The target was the small ribosomal subunit protein bS20 from Oscillospiraceae, or possibly one domain of it: MAAAKNAGPKKRPTPEKRDKTNKIRAARNKATKSALKTAIKKAYVGGTDRVAVIRYAIKRVDQACAKGILHKNNAARKKSQLMKLLNKAS

The starting binder was a nanobody, numbered here sequentially along its chain: QVQLVESGGGLVQPGGSLRLSCAASGSIASLLVVGWYRQAPGEQRESVASMLDDGRTRYADSVKGRFTISRDNAKNTVALQMNSLKPEDTAVYYCHAFDWDDDYSEDYWGQGTQVTVSS

In silico complex, binder last:
Amino acid sequence: MAAAKNAGPKKRPTPEKRDKTNKIRAARNKATKSALKTAIKKAYVGGTDRVAVIRYAIKRVDQACAKGILHKNNAARKKSQLMKLLNKAS
Amino acid sequence: QVQLVESGGGLVQPGGSLRLSCAASGSIASLLVVGWYRQAPGEQRESVASMLDDGRTRYADSVKGRFTISRDNAKNTVALQMNSLKPEDTAVYYCHAFDWDDDYSEDYWGQGTQVTVSS
Repeated sequence: MAAAKNAGPKKRPTPEKRDKTNKIRAARNKATKSALKTAIKKAYVGGTDRVAVIRYAIKRVDQACAKGILHKNNAARKKSQLMKLLNKAS
Repeated sequence: QVQLVESGGGLVQPGGSLRLSCAASGSIASLLVVGWYRQAPGEQRESVASMLDDGRTRYADSVKGRFTISRDNAKNTVALQMNSLKPEDTAVYYCHAFDWDDDYSEDYWGQGTQVTVSS
């Protein structure tokens, strides 16, 4: 039998380091999600230049997904709703 | 999962009033957006009124001053008070909700209620 399958790259940090990294990432993710929620609210209620606000919110969803902050399916649902708003505002 | 059921539609004369109600099967207090849309025959569905979870509202220009959206979180209902109705307000009115959280979002629609404004 060859070596165990987990003999590949060893990128598993210690529990203490992982816990600290997770707390930092969680704080950044929360701030990003809060900013995204604010952008979505502006897209719904919007005043001036609603198209630009909606396009910005779509960009923020794509960026959050690319960074792993939003799961792919969650991002797709949020983006789908924003696209409906964009079509109606255009 | 949230289910929305509209009621209160009907036939009314120009200048009249109607109150639409939307009953939700779940709590509406946590929903990011609730609102009303309408669709006239041969037209696209358009936003009539929206309300955020913090109470801020938006109205279509064509209904400002005549329509008022409200919510009752204890009864899980959303209402649209429609005053000074005009023939151009004739449409199917849909209740709408947008459920948002960190890990999930979902868009909910009722089946619609007919409003007809005719003499």

The site was mostly helical and strongly basic. Target Lys33, Lys37, Lys41, Arg77 and Lys78 surrounded a nonpolar stretch formed by Leu36, Ile40, Tyr44 and Val45. The binder met it with all three CDR loops, setting Trp100 against Leu36, Lys37, Ile40 and Lys78 and pairing acidic side chains with basic ones. Every structure and binding change below was predicted by computation, and none was observed experimentally.

The first trial's change was L52I/Y104F. The predicted hold on the target was neither tighter nor looser. In CDR2, Ile52 lay against target Lys41 and Val45 just as leucine had, while CDR3 position 104 was marginal with or without its hydroxyl. The starting design remained the running best.

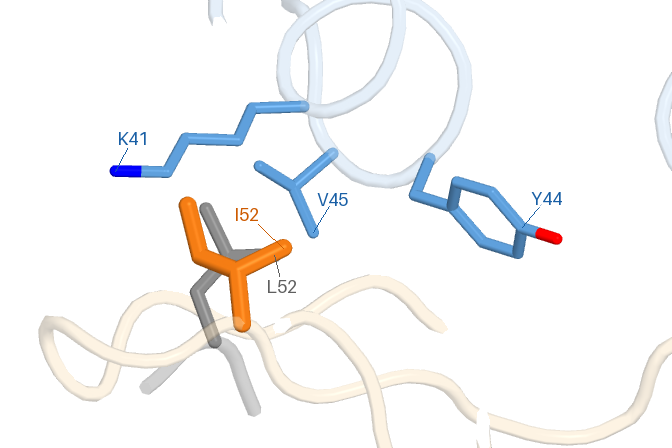
L52I beside target Lys41, Tyr44 and Val45, with the old side chain gray, the new one orange and target residues blue. Only one of the repeated predictions is pictured each time, with dashes for its possible hydrogen bonds; the text goes by what most predictions agree on, which may be fewer bonds.

For L32M/F98L, the computed call was that binding went up. Flexible Met32 in CDR1 kept leucine's contacts with target Lys37, Ile40 and Lys41. Leu98 in CDR3 stayed on target Tyr44 but gave up Gln81, and framework Glu46 reached target Lys88. These modest differences did not clearly explain the gain. Both mutations were carried forward.

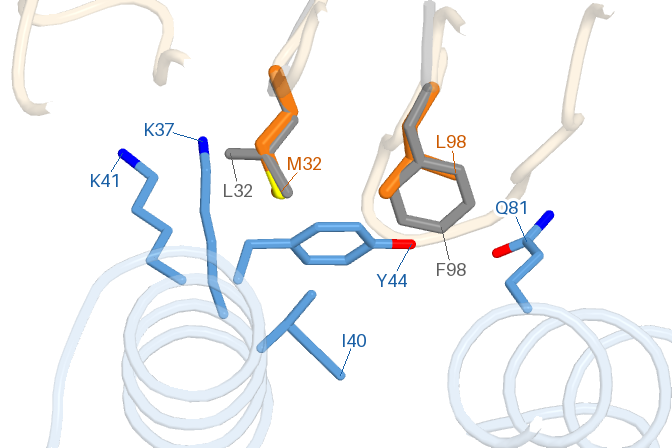
L32M/F98L with target Lys37, Ile40, Lys41, Tyr44 and Gln81.

The binder with D53A/D102E was expected to bind less avidly than the running best. Alanine removed the CDR2 salt bridge to target Lys41, and the pose shifted. The longer Glu102 in CDR3 rested on target Lys33, which aspartate had only grazed, but this apparently did not compensate. Neither mutation was kept.

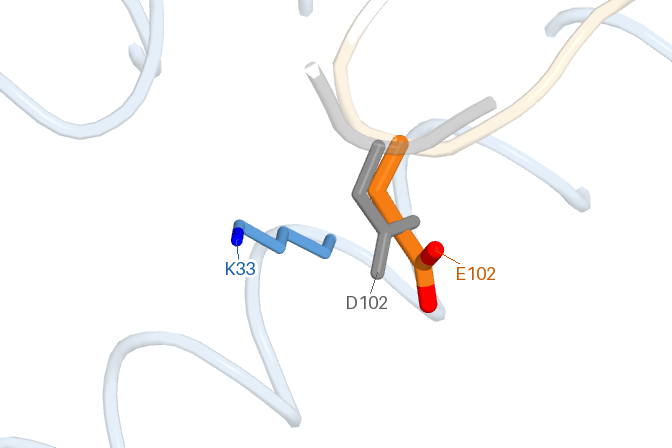
D102E beside target Lys33.

Relative to the running best, D102E/D107S greatly strengthened the predicted association. Glu102 again lay against target Lys33, and now binder residues 101, 102 and 104 made backbone hydrogen bonds to target Lys78, with 102 also bonding to Asn74. Ser107 largely withdrew from target Gln81, while framework Gln44 gained a hydrogen bond to target Asn87. A better-seated CDR3 plausibly accounted for the gain, though neither mutation could be credited alone. The result also pointed to D53A as the likelier liability in the previous trial. This design became the running best.

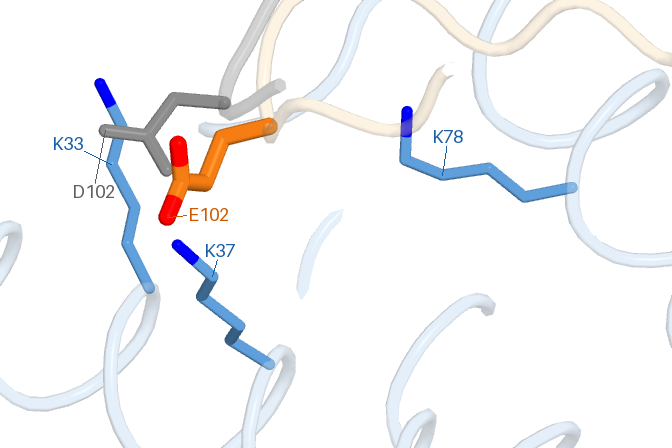
D102E with target Lys33, Lys37 and Lys78.

The next change was V33A/E102Y. The modelled grip stayed about the same. Ala33 in CDR1 nearly lost valine's contact with target Tyr44, whereas Tyr102 spread over target Lys33 and Lys37, hydrogen-bonded to the Lys33 backbone and kept the backbone bonds of Glu102. A loss and a gain may have cancelled, and a charge at 102 appeared dispensable. The running best stood.

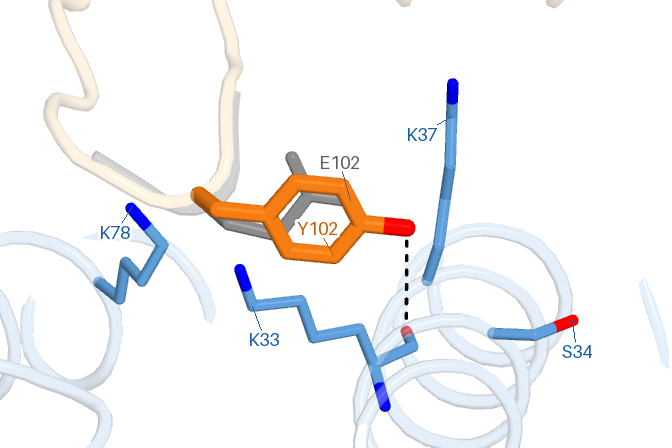
E102Y with target Lys33, Ser34, Lys37 and Lys78.

With D53E/L98G, predicted binding fell sharply. No reliable binding arrangement emerged, so the new contacts were unknown. Glutamate preserved the charge facing target Lys41 but lengthened its reach. Glycine removed the side chain that, in the running best, touched both target Tyr44 and Gln81, and it may also have loosened CDR3.

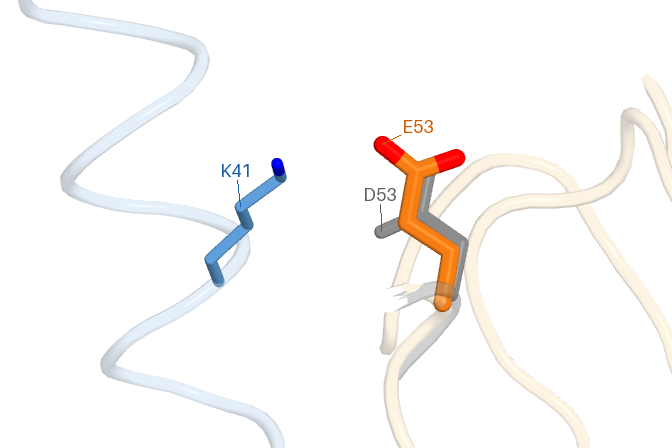
D53E, overlaid on the earlier pose, beside target Lys41.

The L98M/D103Q variant was predicted to bind far less avidly than the running best. Met98 held target Tyr44 but not Gln81. Gln103 replaced a lightly engaged CDR3 acid and made a backbone bond to target Asn74. However, backbone bonds from binder residues 102 and 104 to target Lys78, and from 105 to Gln81, disappeared, suggesting that the loop had lost its fit.

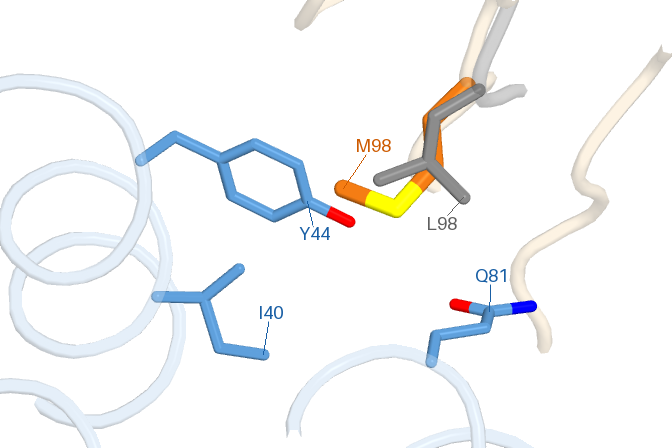
L98M with target Ile40, Tyr44 and Gln81.

Compared with the running best, D103N/S107Q greatly weakened the computed association. Asn103 made only glancing contacts, like the aspartate before it, and Gln107 brushed target Tyr44 instead of Gln81. Framework Glu43 lost its salt bridge to target Lys88, and binder Gln44 left target Asn87. Both this trial and the preceding one neutralized Asp103, so its charge may have helped near the target's lysines even without a steady salt bridge.

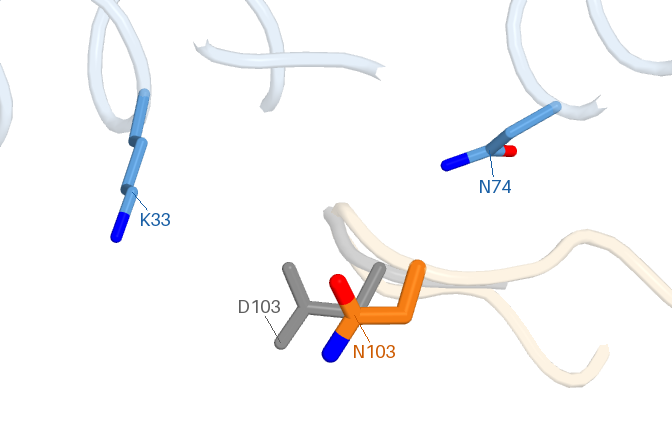
D103N with target Lys33 and Asn74.

Then came T57N/S105R. The predicted hold was much looser, with no dependable pose. Thr57 in CDR2 had only skimmed target Val45. Ser105 in CDR3, by contrast, had nestled against target Lys78 and hydrogen-bonded to Gln81, with backbone bonds to Arg77 and Gln81. Arginine probably brought too much bulk, along with positive charge, to this close-fitting basic spot.

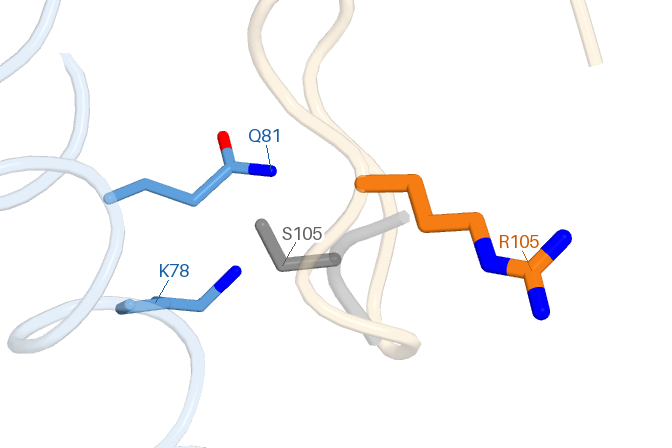
S105R with target Lys78 and Gln81.

The computed verdict on S50A/L52R was a steep drop in binding. Ser50 in CDR2 had been peripheral, but Leu52 had covered target Val45 and Lys41. Arginine there would put a positive charge beside a lysine, a plausible cause that could not be checked because the model found no convincing complex.

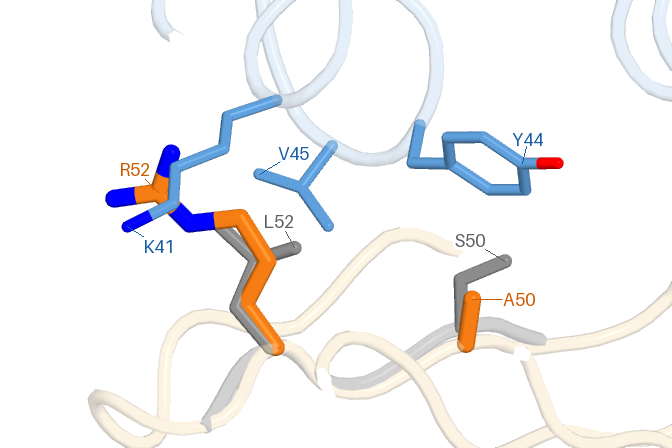
S50A/L52R, overlaid on the earlier pose, with target Lys41, Tyr44 and Val45.

A binder carrying R58F/W100V was expected to bind much less avidly than the running best. Its placement was uncertain. Phenylalanine could not reproduce the hydrogen bond from CDR2 Arg58 to the backbone of target Tyr44, and valine was presumably too small to span the surface that Trp100 had covered from target Leu36 to Lys78.

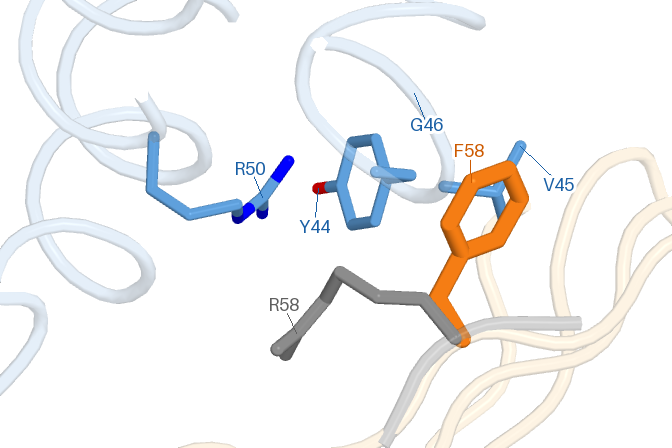
R58F, overlaid on the earlier pose, with target Tyr44, Val45, Gly46 and Arg50.

Against the running best, D53W/S105V severely weakened the modelled association. Again no trustworthy pose resulted. Tryptophan removed the acid paired with target Lys41, and valine replaced the small hydroxyl-bearing side chain near target Gln81 with a branched hydrocarbon. Either loss of polar chemistry could have been responsible.

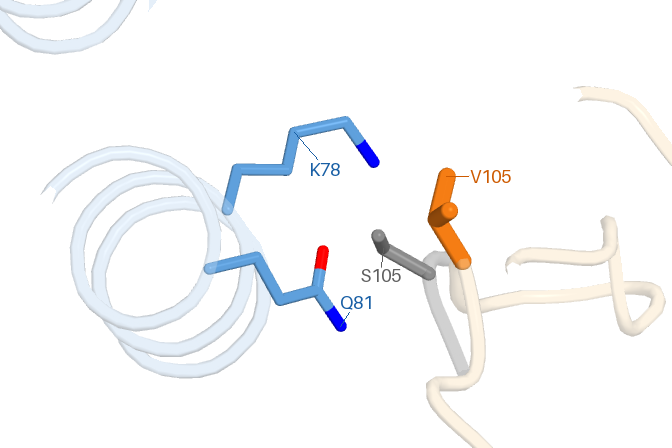
S105V, overlaid on the earlier pose, with target Lys78 and Gln81.

Another trial introduced R56V/R58D into CDR2. The predicted grip became far looser. Asp58 turned a like-charge encounter with target Arg50 into a salt bridge, but it lost the hydrogen bond to the target Tyr44 backbone. Position 56 remained marginal, and the framework links from Glu43 and Gln44 to target Lys88 and Asn87 broke. An attractive new charge pair apparently did not repay what was lost elsewhere.

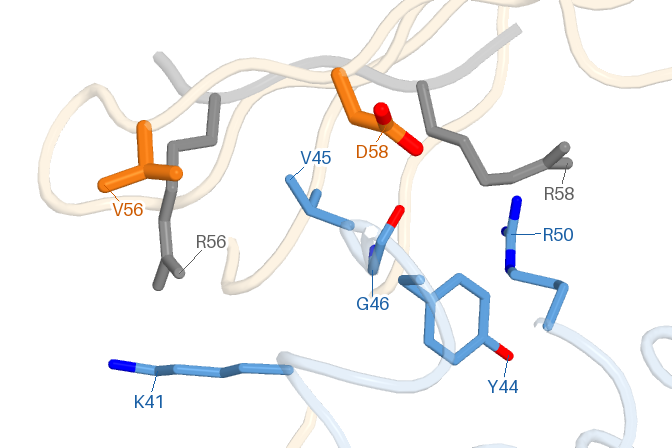
R56V/R58D with target Lys41, Tyr44, Val45, Gly46 and Arg50.

For V33K/W100F, the prediction was that binding went far down. No pose could be assigned with confidence. Lysine put a long cation where valine had rested on target Tyr44. Phenylalanine kept position 100 aromatic, but its single ring offered less surface to target Leu36 and Ile40.

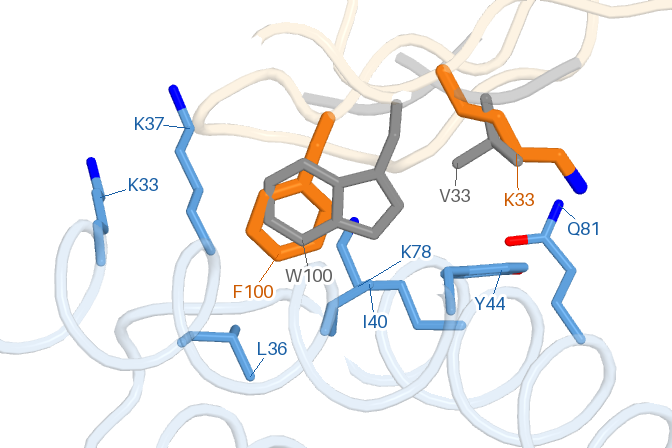
V33K/W100F with target Leu36, Lys37, Ile40, Tyr44 and Lys78.

The V33F/E102I binder was computed to bind far less avidly than the running best. Locally, both mutations added contact: Phe33 reached target Val45 as well as Tyr44, and Ile102 reached target Leu70 while keeping its backbone bonds. Yet binder Glu43 and Gln44 again let go of target Lys88 and Asn87. The bulkier ring may have tilted the nanobody, although the contacts did not establish this.

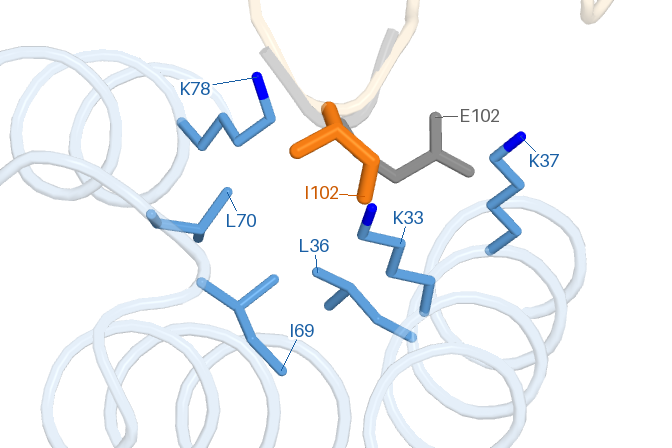
E102I with target Lys33, Leu36, Lys37, Leu70 and Lys78.

Relative to the running best, L52F/S105Y markedly weakened the predicted association. Both mutations put aromatic rings where smaller side chains had fitted, one against target Lys41 and Val45 and the other against Lys78 and Gln81. Crowding was a reasonable guess, but there was no credible pose to confirm it.

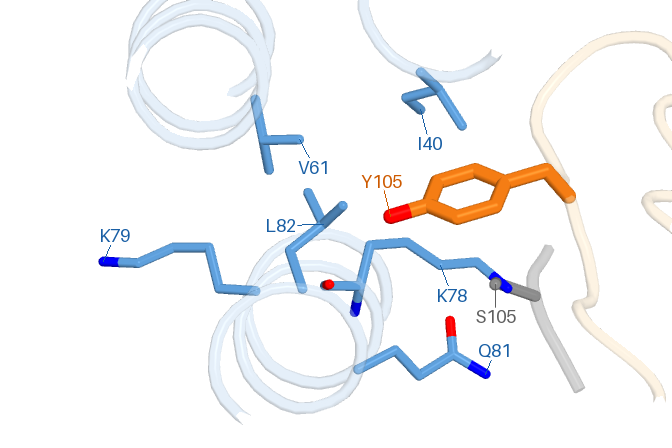
S105Y with target Ile40, Lys78, Lys79, Gln81 and Leu82.

The change in the following trial was W100Y/D103L. The expected hold was far looser, and the binder found no well-defined position. Tyrosine shrank the ring system on target Leu36 and Ile40, while leucine removed an acid near target Lys33 and Lys78. Like valine and phenylalanine, tyrosine accompanied a large loss at position 100, though none of them was tested alone.

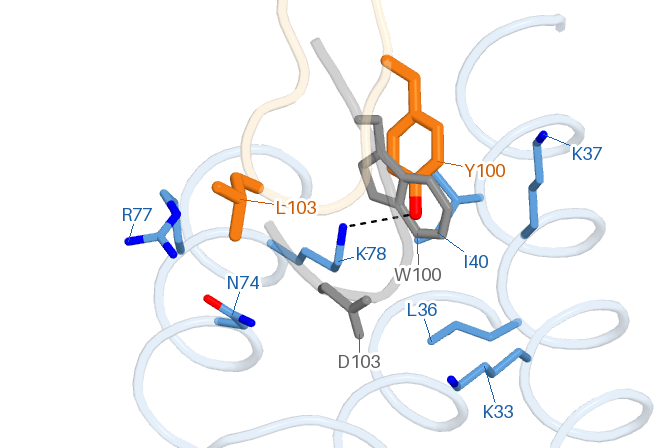
W100Y/D103L with target Lys33, Leu36, Ile40, Asn74 and Lys78.

On L98I/S105T, the computed call was that binding fell a long way. Ile98 kept target Tyr44 but lost Gln81. Thr105 hydrogen-bonded to target Lys78 but gave up serine's bonds to Arg77 and Gln81, and the Glu43 and Gln44 framework bonds broke too. Both substitutions looked conservative, but each added branching next to the backbone, which this part of CDR3 may not have accommodated.

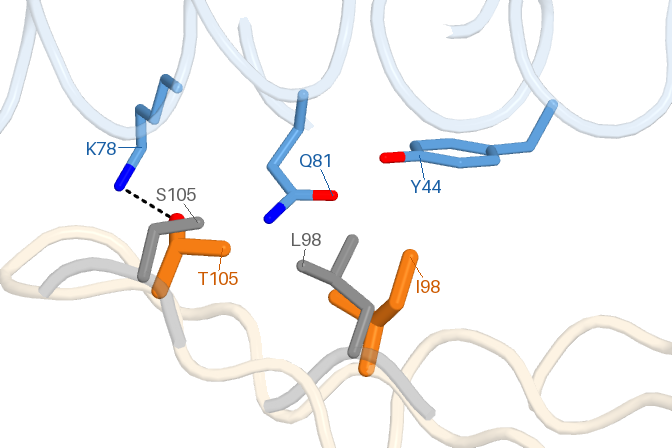
L98I/S105T with target Tyr44, Lys78 and Gln81.

The overall best design came from the fourth trial and carried L32M/F98L/D102E/D107S. It had a confidently modelled interface and was predicted to bind far better than the start.

Its sequence was: QVQLVESGGGLVQPGGSLRLSCAASGSIASLMVVGWYRQAPGEQRESVASMLDDGRTRYADSVKGRFTISRDNAKNTVALQMNSLKPEDTAVYYCHALDWDEDYSESYWGQGTQVTVSS

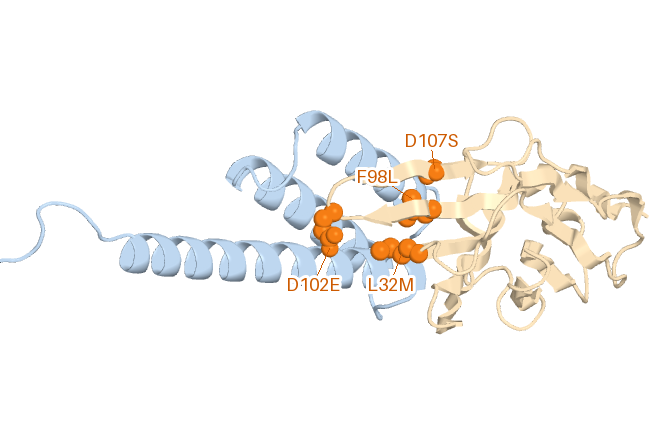
The whole final complex, with the target pale blue, the binder pale orange and side chains differing from the start as orange spheres.

Since the mutations came in pairs, preferences at single positions remained inferences. The predictions favored a nonpolar core, with binder Trp100 over target Leu36, Lys37, Ile40 and Lys78, Leu98 and Val33 on target Tyr44, Met32 along target Lys37 and Lys41, and leucine or isoleucine at 52 against target Val45. Around it, they favored acids facing the target's basic residues: Asp53 with Lys41, Glu106 with Arg77, framework Glu43 and Glu46 with Lys88, and probably Asp103 near Lys33 and Lys78.

They also favored a CDR3 backbone close enough to hydrogen-bond to target Asn74, Arg77, Lys78 and Gln81, with small serines at 105 and 107 and glutamate or tyrosine at 102. Binder Arg58 appeared worth keeping for its bond to the target Tyr44 backbone, despite nearby target Arg50. The changes to avoid were shrinking Trp100, enlarging Ser105, replacing Asp53 or Asp103, adding positive charge near the target's lysines, and gaining local contacts at the expense of the framework's hold on target Asn87 and Lys88.